# Side-chain replacements in a nanobody against A3DCH1

An arginine sits on a strand of the target, the protein with UniProt accession A3DCH1, bringing a positive charge to a site rich in acidic and aromatic side chains.

The target sequence is: NDLLYERTFDEGLCFPWHTCEDSGGKCDFAVVDVPGEPGNKAFRLTVIDKGQNKWSVQMRHRGITLEQGHTYTVRFTIWSDKSCRVYAKIGQMGEPYTEYWNNNWNPFNLTPGQKLTVEQNFTMNYPTDDTCEFTFHLGGELAAGTPYYVYLDDVSLYDP

The starting nanobody, numbered sequentially rather than by an antibody scheme, is: QLQLVESGGGLVQPGGSLRLSCEASGFTFSDYSMPWYRQAPGKQRELVAFISSSGSLTYADSVKGRFTISRDNAKNTVYLQMNSLRPEDTAIYYCAKNRSSPWGTEEYWGKGTPVTVSS

Structure prediction before any mutation:
């Protein structure tokens, strides 16, 4: 079972993926064709202003429940037209903001012209939590010179 | 001071229409994306519709074709036009805006406007 409602964007839809701005961050989104891949579309985030903080620009999917004792597979393909970083995490969407997966607190580096595919497992060792989100932080020190694009595709949170 | 004030809810028969408004103050409204969420009794809040600062839109499948989100930046207001209402649309409807906290980002919620769809 996959916990994400929208994973491929191939029908031109992105709900429930949406954006967040904070502390001077500014962004927009669209679903766009991937050049050279007929029928494939991606969620494109436009980073317009990086804001002050890593969380000042986000793309995120809410409505996630993580069940205690389950091992999940996180997978996504992400790329950008500029050298930037992205901090990806799965965790609580409110206080205390516990992060259940976050690539061991390391942002991913994106290099122009290179798609990065990430696949990792994690086990939910905390009590079952129905307040979770999958979010990508792209603001502040993570950002490149604005404006630029970050693309997300084939995103999955799988519970075998 | 940050404020979000929802209005326009009420009691309506199935098939009816309502227009919700969320009037914002205390921030530069035109710089921010605005969601509408709803919460039915005994359920979690769920995203219903979203409009970016530049006007890009997305809708939940359950409301697509029936609900329309829009914004008027001159009035600092986001709207949700709800047509062809069904009993399952019964909920308290909220708009929201992120704000900074010492621990990161939290959401500021309006008080909500209740919508009841019943015969």
């Amino acid at each position: 079972n996959d916990l994400l409602y929208e994973r491929t964007f191939d029908e031109g839809l992105c709900f429930p993926w949406h954006t967040c701005e904070d502390s001077g961050g500014k962004c927009d989104f669209a679903v766009v064709d991937v050049p050279g891949e007929p029928g494939n579309k991606a969620f494109r985030l436009t980073v317009i202003d990086k804001g002050q903080n890593k969380w000042s620009v986000q793309m995120r999917h809410r409505g996630i429940t993580l069940e205690q004792g389950h091992t999940y597979t996180v997978r996504f393909t992400i790329w950008s037209d500029k050298s930037c970083r992205v901090y990806a995490k799965i965790g609580q969407m409110g206080e205390p903001y516990t992060e259940y997966w976050n690539n061991n607190w390391n942002p991913f580096n994106l290099t122009p012209g290179q798609k990065l595919t990430v696949e990792q497992n994690f086990t939910m060792n905390y009590p079952t939590d129905d307040t979770c989100e999958f979010t990508f932080h792209l603001g502040g020190e993570l950002a490149a010179g604005t404006p630029y694009y970050v693309y997300l595709d084939d995103v999955s949170l799988y519970d075998p | 001071q940050l404020q979000l004030v929802e209005s326009g809810g009420g009691l309506v028969q199935p098939g009816g229409s309502l227009r919700l408004s969320c009037e914002a103050s205390g921030f530069t409204f035109s710089d921010y994306s605005m969601p509408w969420y709803r919460q039915a009794p005994g359920k979690q809040r769920e995203l219903v519709a979203f409009i970016s600062s530049s006007g890009s839109l997305t809708y939940a499948d359950s409301v697509k074709g029936r609900f329309t989100i829009s914004r008027d930046n001159a009035k600092n207001t986001v709207y949700l036009q709800m047509n062809s209402l069904r009993p399952e649309d019964t909920a308290i409807y909220y708009c929201a805006k992120n704000r900074s906290s010492p621990w990161g980002t939290e959401e500021y919620w309006g008080k909500g406007t209740p919508v009841t769809v019943s015969s």

Every structure and binding outcome here comes from computation, not from experiment. Each design makes replacements in the parent sequence, meaning the best binder so far, and is compared with it. CDR1, CDR2 and CDR3 are the nanobody's binding loops.

## E107->F

Is E107->F a good idea or a bad one for binding? A bad one; predicted binding drops sharply.

In the parent sequence, E107 of CDR3 forms salt bridges with target R60 and R62. Phenylalanine has no charge to offer these arginines, which probably explains why the design cannot be placed reliably on the target.

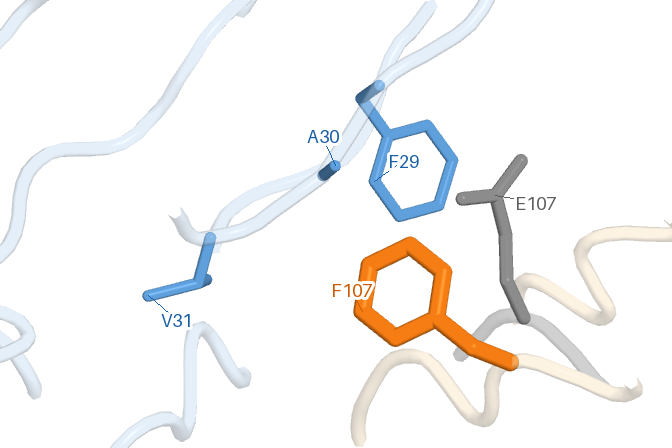
E107->F is shown near target F29, A30 and V31, with the parent overlaid on the new pose, the old side chain gray, the new one orange and target residues blue. Each close-up shows one of several predicted models, with close polar atoms joined by dashes; some don't hold up in repeat predictions, and the text doesn't count them.

## N98->M and W103->I

How does the design with N98->M and W103->I fare against the parent sequence? It is predicted to fare far worse.

Before the change, binder N98 rests against target C20, and binder W103 against target Y97. Afterward, no dependable binding arrangement emerges. Losing either a polar amide or a broad aromatic ring could unsettle CDR3, and this design cannot separate the two.

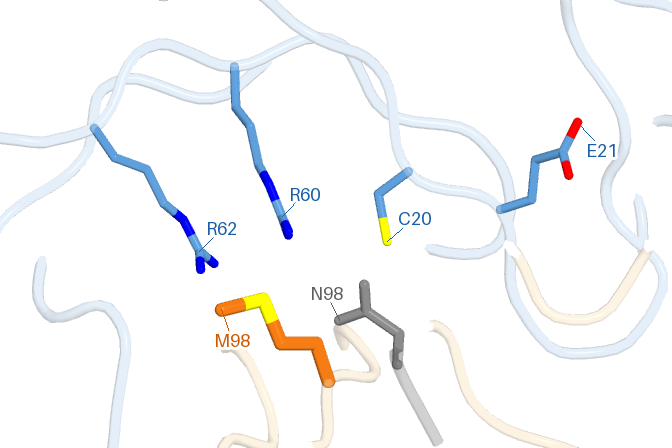
N98->M is shown with target C20, E21, R60 and R62.

## S56->V and E107->Q

Does binding get better or worse with S56->V and E107->Q? Much worse, according to the prediction.

S56 in CDR2 hydrogen-bonds to target D28 and the backbone of target F29, and valine lacks its hydroxyl. Glutamine keeps roughly the shape of binder E107 but removes the charge behind its salt bridges. Either loss could explain why the nanobody's placement becomes uncertain.

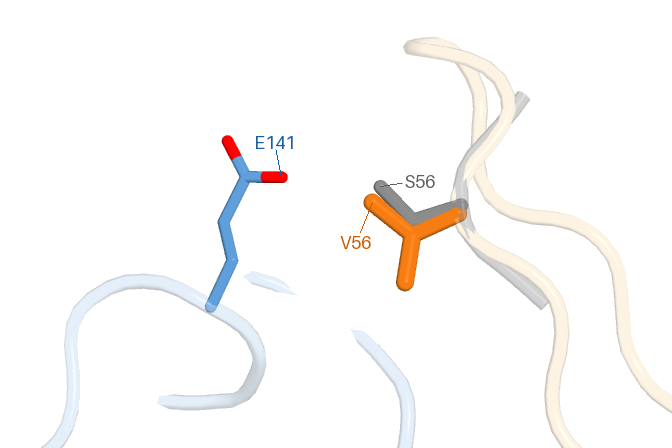
S56->V is shown near target E141, with the parent overlaid on the new pose.

## N98->D and S101->T

Is pairing N98->D with S101->T a good idea? Yes, predicted affinity rises greatly, and both replacements enter the parent sequence.

Binder D98 keeps the packing against target C20 and adds a salt bridge to target R60, supplying charge with almost no change in size. Binder T101 hydrogen-bonds to target Y97, whereas serine has no lasting contact.

Elsewhere, the backbone of binder S53 gains a hydrogen bond to target E21. Binder E106 loses its backbone bond to target Y97 but also escapes the like charge of target E95. Either replacement, or both, could account for the gain.

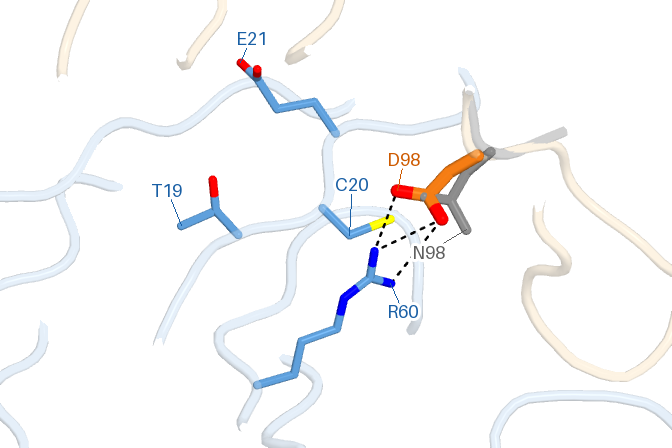
N98->D is shown with target T19, C20, E21 and R60.

## S56->L and T101->S

How does the nanobody fare with S56->L and T101->S? Far worse than the parent sequence in the model, with no convincing complex.

Leucine cannot reproduce the side-chain hydrogen bonding of binder S56 around target D28, and restoring serine at 101 probably gives up the bond to target Y97. The starting design tolerates that serine, so suspicion leans toward leucine, though it is not tested alone.

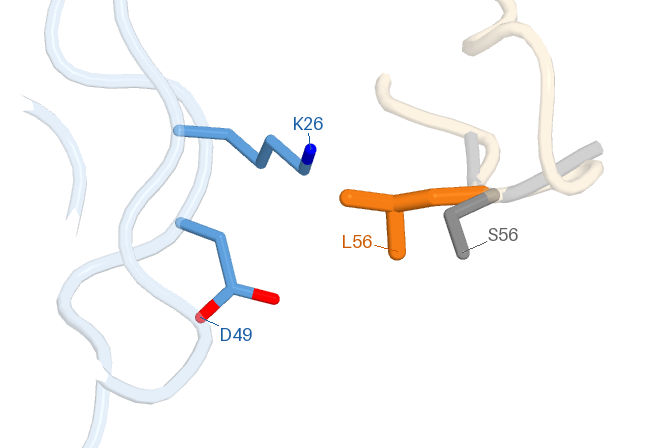
S56->L is shown near target K26 and D49, with the parent overlaid on the new pose.

## D98->L

Is binding stronger or weaker with D98->L? It is expected to be much weaker.

Binder D98 lies against target C20 and pairs with target R60. Leucine is similarly branched but nonpolar, and the design finds no trustworthy fit. Packing alone appears insufficient beside this arginine.

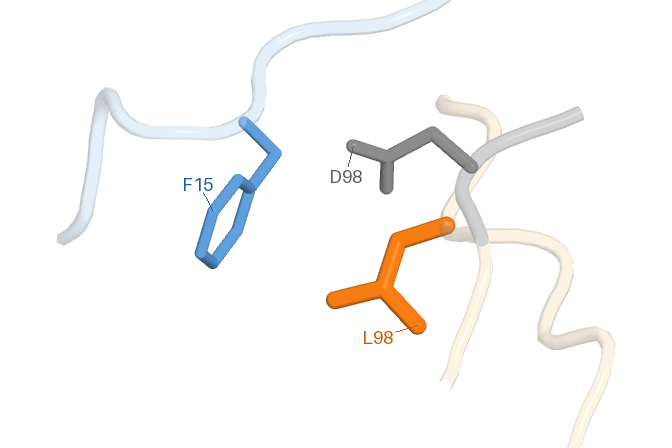
D98->L is shown near target F15, with the parent overlaid on the new pose.

## L57->T

What about L57->T: good idea or bad? Good; computed affinity rises, and T57 joins the parent sequence.

Both leucine and threonine at this CDR2 position only graze target F29, and binder S56 loses its hydrogen bond to that residue's backbone. The contacts do not explain the improvement.

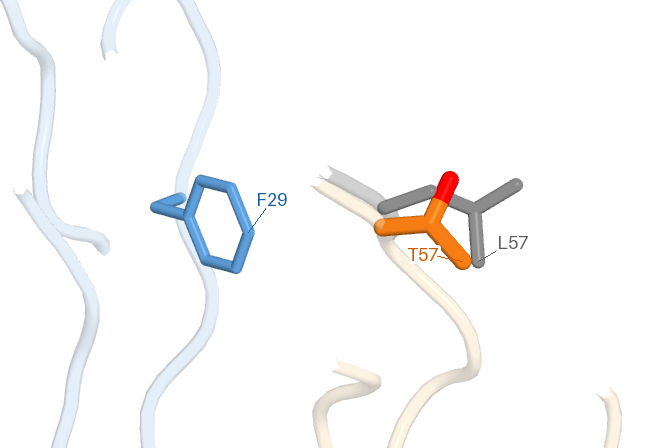
L57->T is shown with target F29.

## S100->N

How does S100->N compare with the parent sequence? Its predicted binding is far worse.

S100 in CDR3 hydrogen-bonds to target D22 through both backbone and side chain, and also to target W55. Asparagine bonds to target S23 and W55 but merely rests against D22.

New contacts appear elsewhere, including backbone bonds from binder T101 to target W55 and from binder W103 to target K89. Meanwhile, binder S53 loses its bond to target K26, and binder G104 its backbone bond to target W55. The gains apparently fail to offset these losses and the missing bonds to D22.

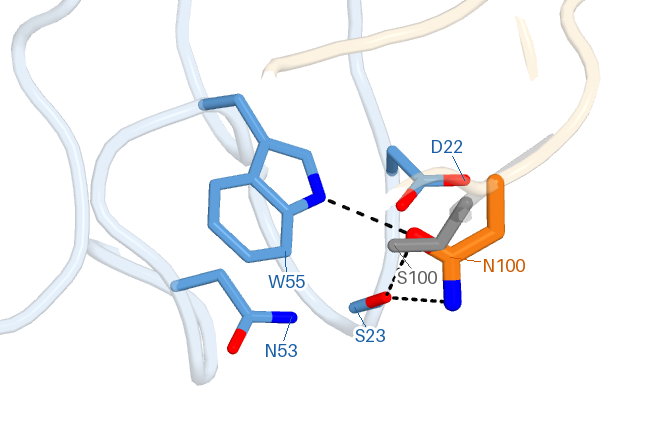
S100->N is shown with target D22, S23, N53 and W55.

## S100->M

Which way does affinity move with S100->M? Sharply downward, the model suggests.

Methionine removes the hydroxyl that binder S100 offers target D22 and W55, and no reliable pose remains. Together with the asparagine result, this suggests that the position needs a side chain that is both small and polar.

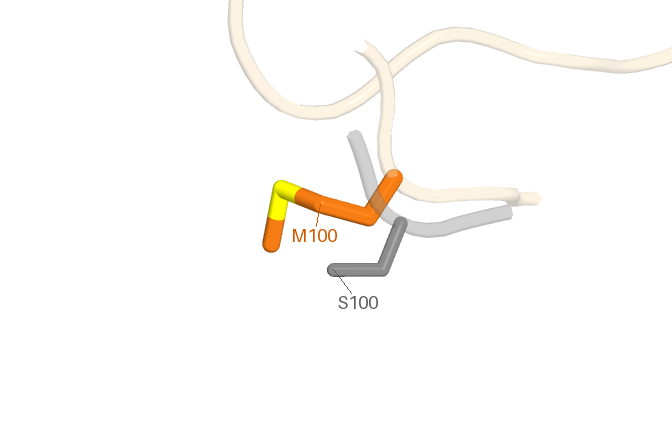
S100->M is shown with the parent overlaid on the new pose.

## P35->I

Is P35->I a good or a bad idea? Neither, really. Predicted binding holds steady, and the parent sequence keeps proline.

Binder P35 in CDR1 has no persistent target contact, and isoleucine only brushes target R60. Binder S33 trades a backbone bond to target E21 for a side-chain bond. Binder Y32 loses its packing on E21, and binder Q44 its bond to target D130. These shifts seem to have little net effect.

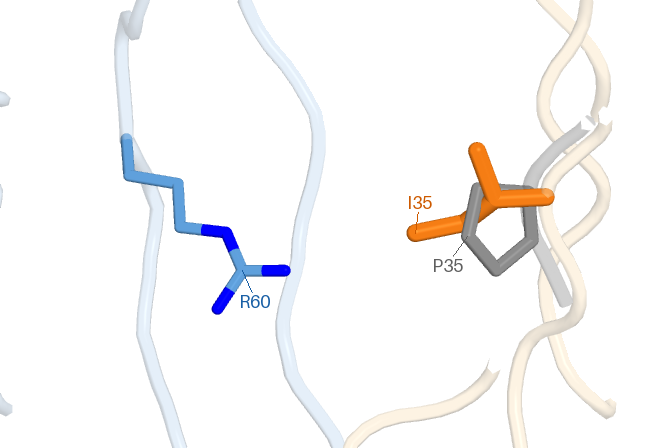
P35->I is shown with target R60.

## P35->Y

How does P35->Y fare against the parent sequence? Slightly better in the prediction, so it is carried forward.

Unlike proline, tyrosine reaches the target, packing against H18 and hydrogen-bonding to R60. Binder K64 also settles against target L13. The shifts at binder Y32, S33 and Q44 match those seen with isoleucine, so the small advantage plausibly comes from the new contacts, particularly those of the ring and its hydroxyl.

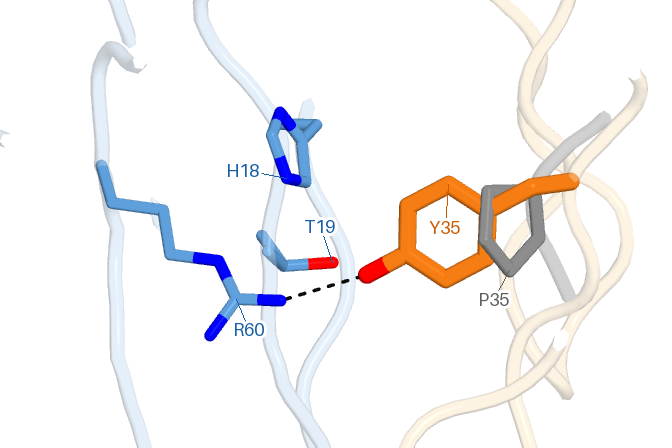
P35->Y is shown with target H18, T19 and R60.

## T58->Y and D98->Q

Does binding improve or decline with T58->Y and D98->Q? It is predicted to decline steeply.

Binder T58 hydrogen-bonds to the backbone of target F15 and lies against target F29, where tyrosine may be too bulky. Glutamine at 98 cannot keep the salt bridge to target R60. The design has no well-defined placement, and neither replacement can be blamed alone.

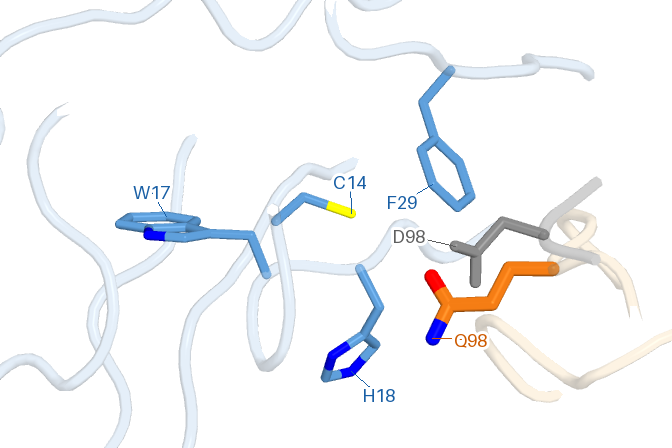
D98->Q is shown near target C14, W17, H18 and F29, with the parent overlaid on the new pose.

## G104->N

Is G104->N a good idea for binding? No, modelled binding falls sharply.

G104 in CDR3 makes only glancing contact with target W55 and Y97, yet with asparagine the complex becomes uncertain. Glycine may allow a backbone turn or close approach that a side chain obstructs.

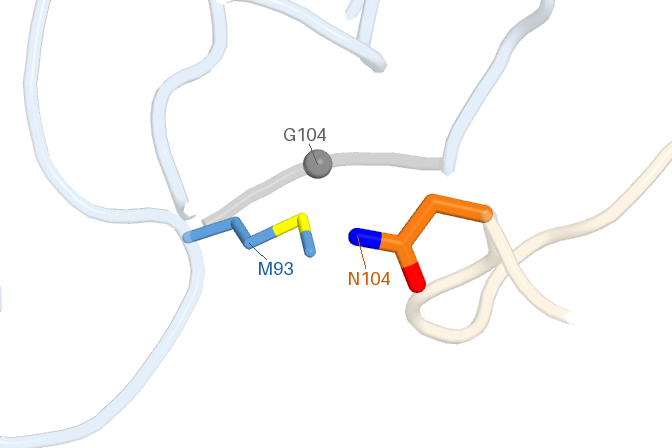
G104->N is shown near target M93, with the parent overlaid on the new pose.

## G104->F

How does G104->F fare by comparison with the parent sequence? It is predicted to fare far worse.

Phenylalanine could in principle stack on target W55 or Y97, which glycine only skims, but no credible pose results. With both polar and aromatic replacements failing, space or backbone shape is the likelier constraint.

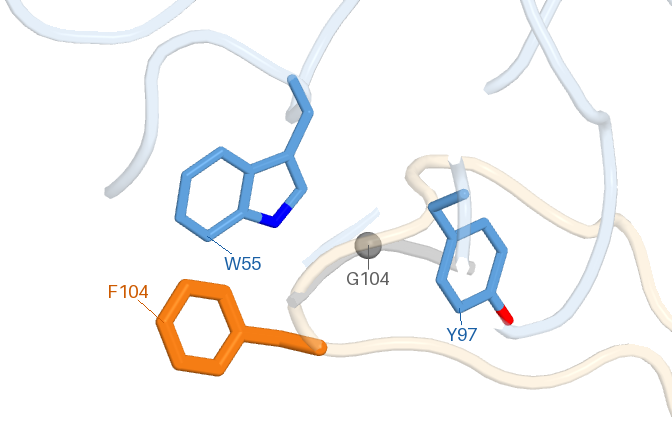
G104->F is shown with target W55 and Y97.

## What does this target want from a binder?

The best design carries P35->Y, L57->T, N98->D and S101->T, and is predicted to bind far better than the start, with a confidently modelled interface.

Its sequence is: QLQLVESGGGLVQPGGSLRLSCEASGFTFSDYSMYWYRQAPGKQRELVAFISSSGSTTYADSVKGRFTISRDNAKNTVYLQMNSLRPEDTAIYYCAKDRSTPWGTEEYWGKGTPVTVSS

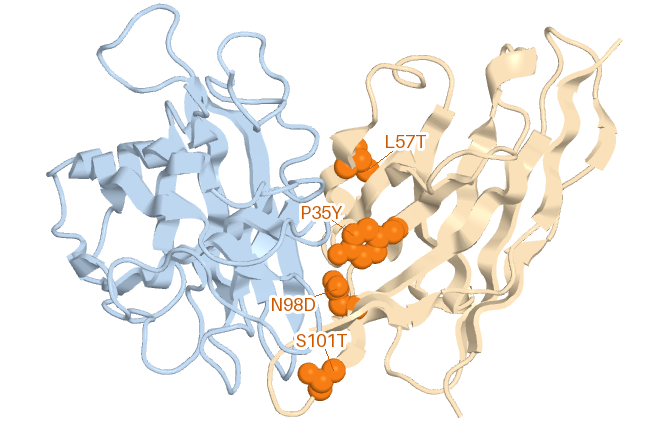
The whole final complex is shown with the target pale blue, the binder pale orange and side chains that differ from the start as orange spheres.

The predictions favor acidic side chains facing the target's arginines: binder D98 with target R60, and binder E107 with target R62. A tyrosine at binder position 35, reaching target H18 and R60, adds a little.

Small hydroxyl-bearing side chains carry much of the remaining modelled interface. Binder S33 and S53 bond to target E21, binder S52 and S56 to target D28, and binder S100 to target D22. Binder T58 and T101 bond to the target's F15 backbone and Y97, respectively. For packing, binder F50 covers target H18, T19 and F29, while binder W103 meets target Y97. Threonine is also favored over leucine at binder position 57, for reasons that remain unclear.

The predictions argue against hydrophobic replacements at binder positions 98 and 107, and against enlarging S100 or G104. Bulkier residues at 56 and 58, or losing the ring at 103, also look risky, though that evidence comes only from paired replacements.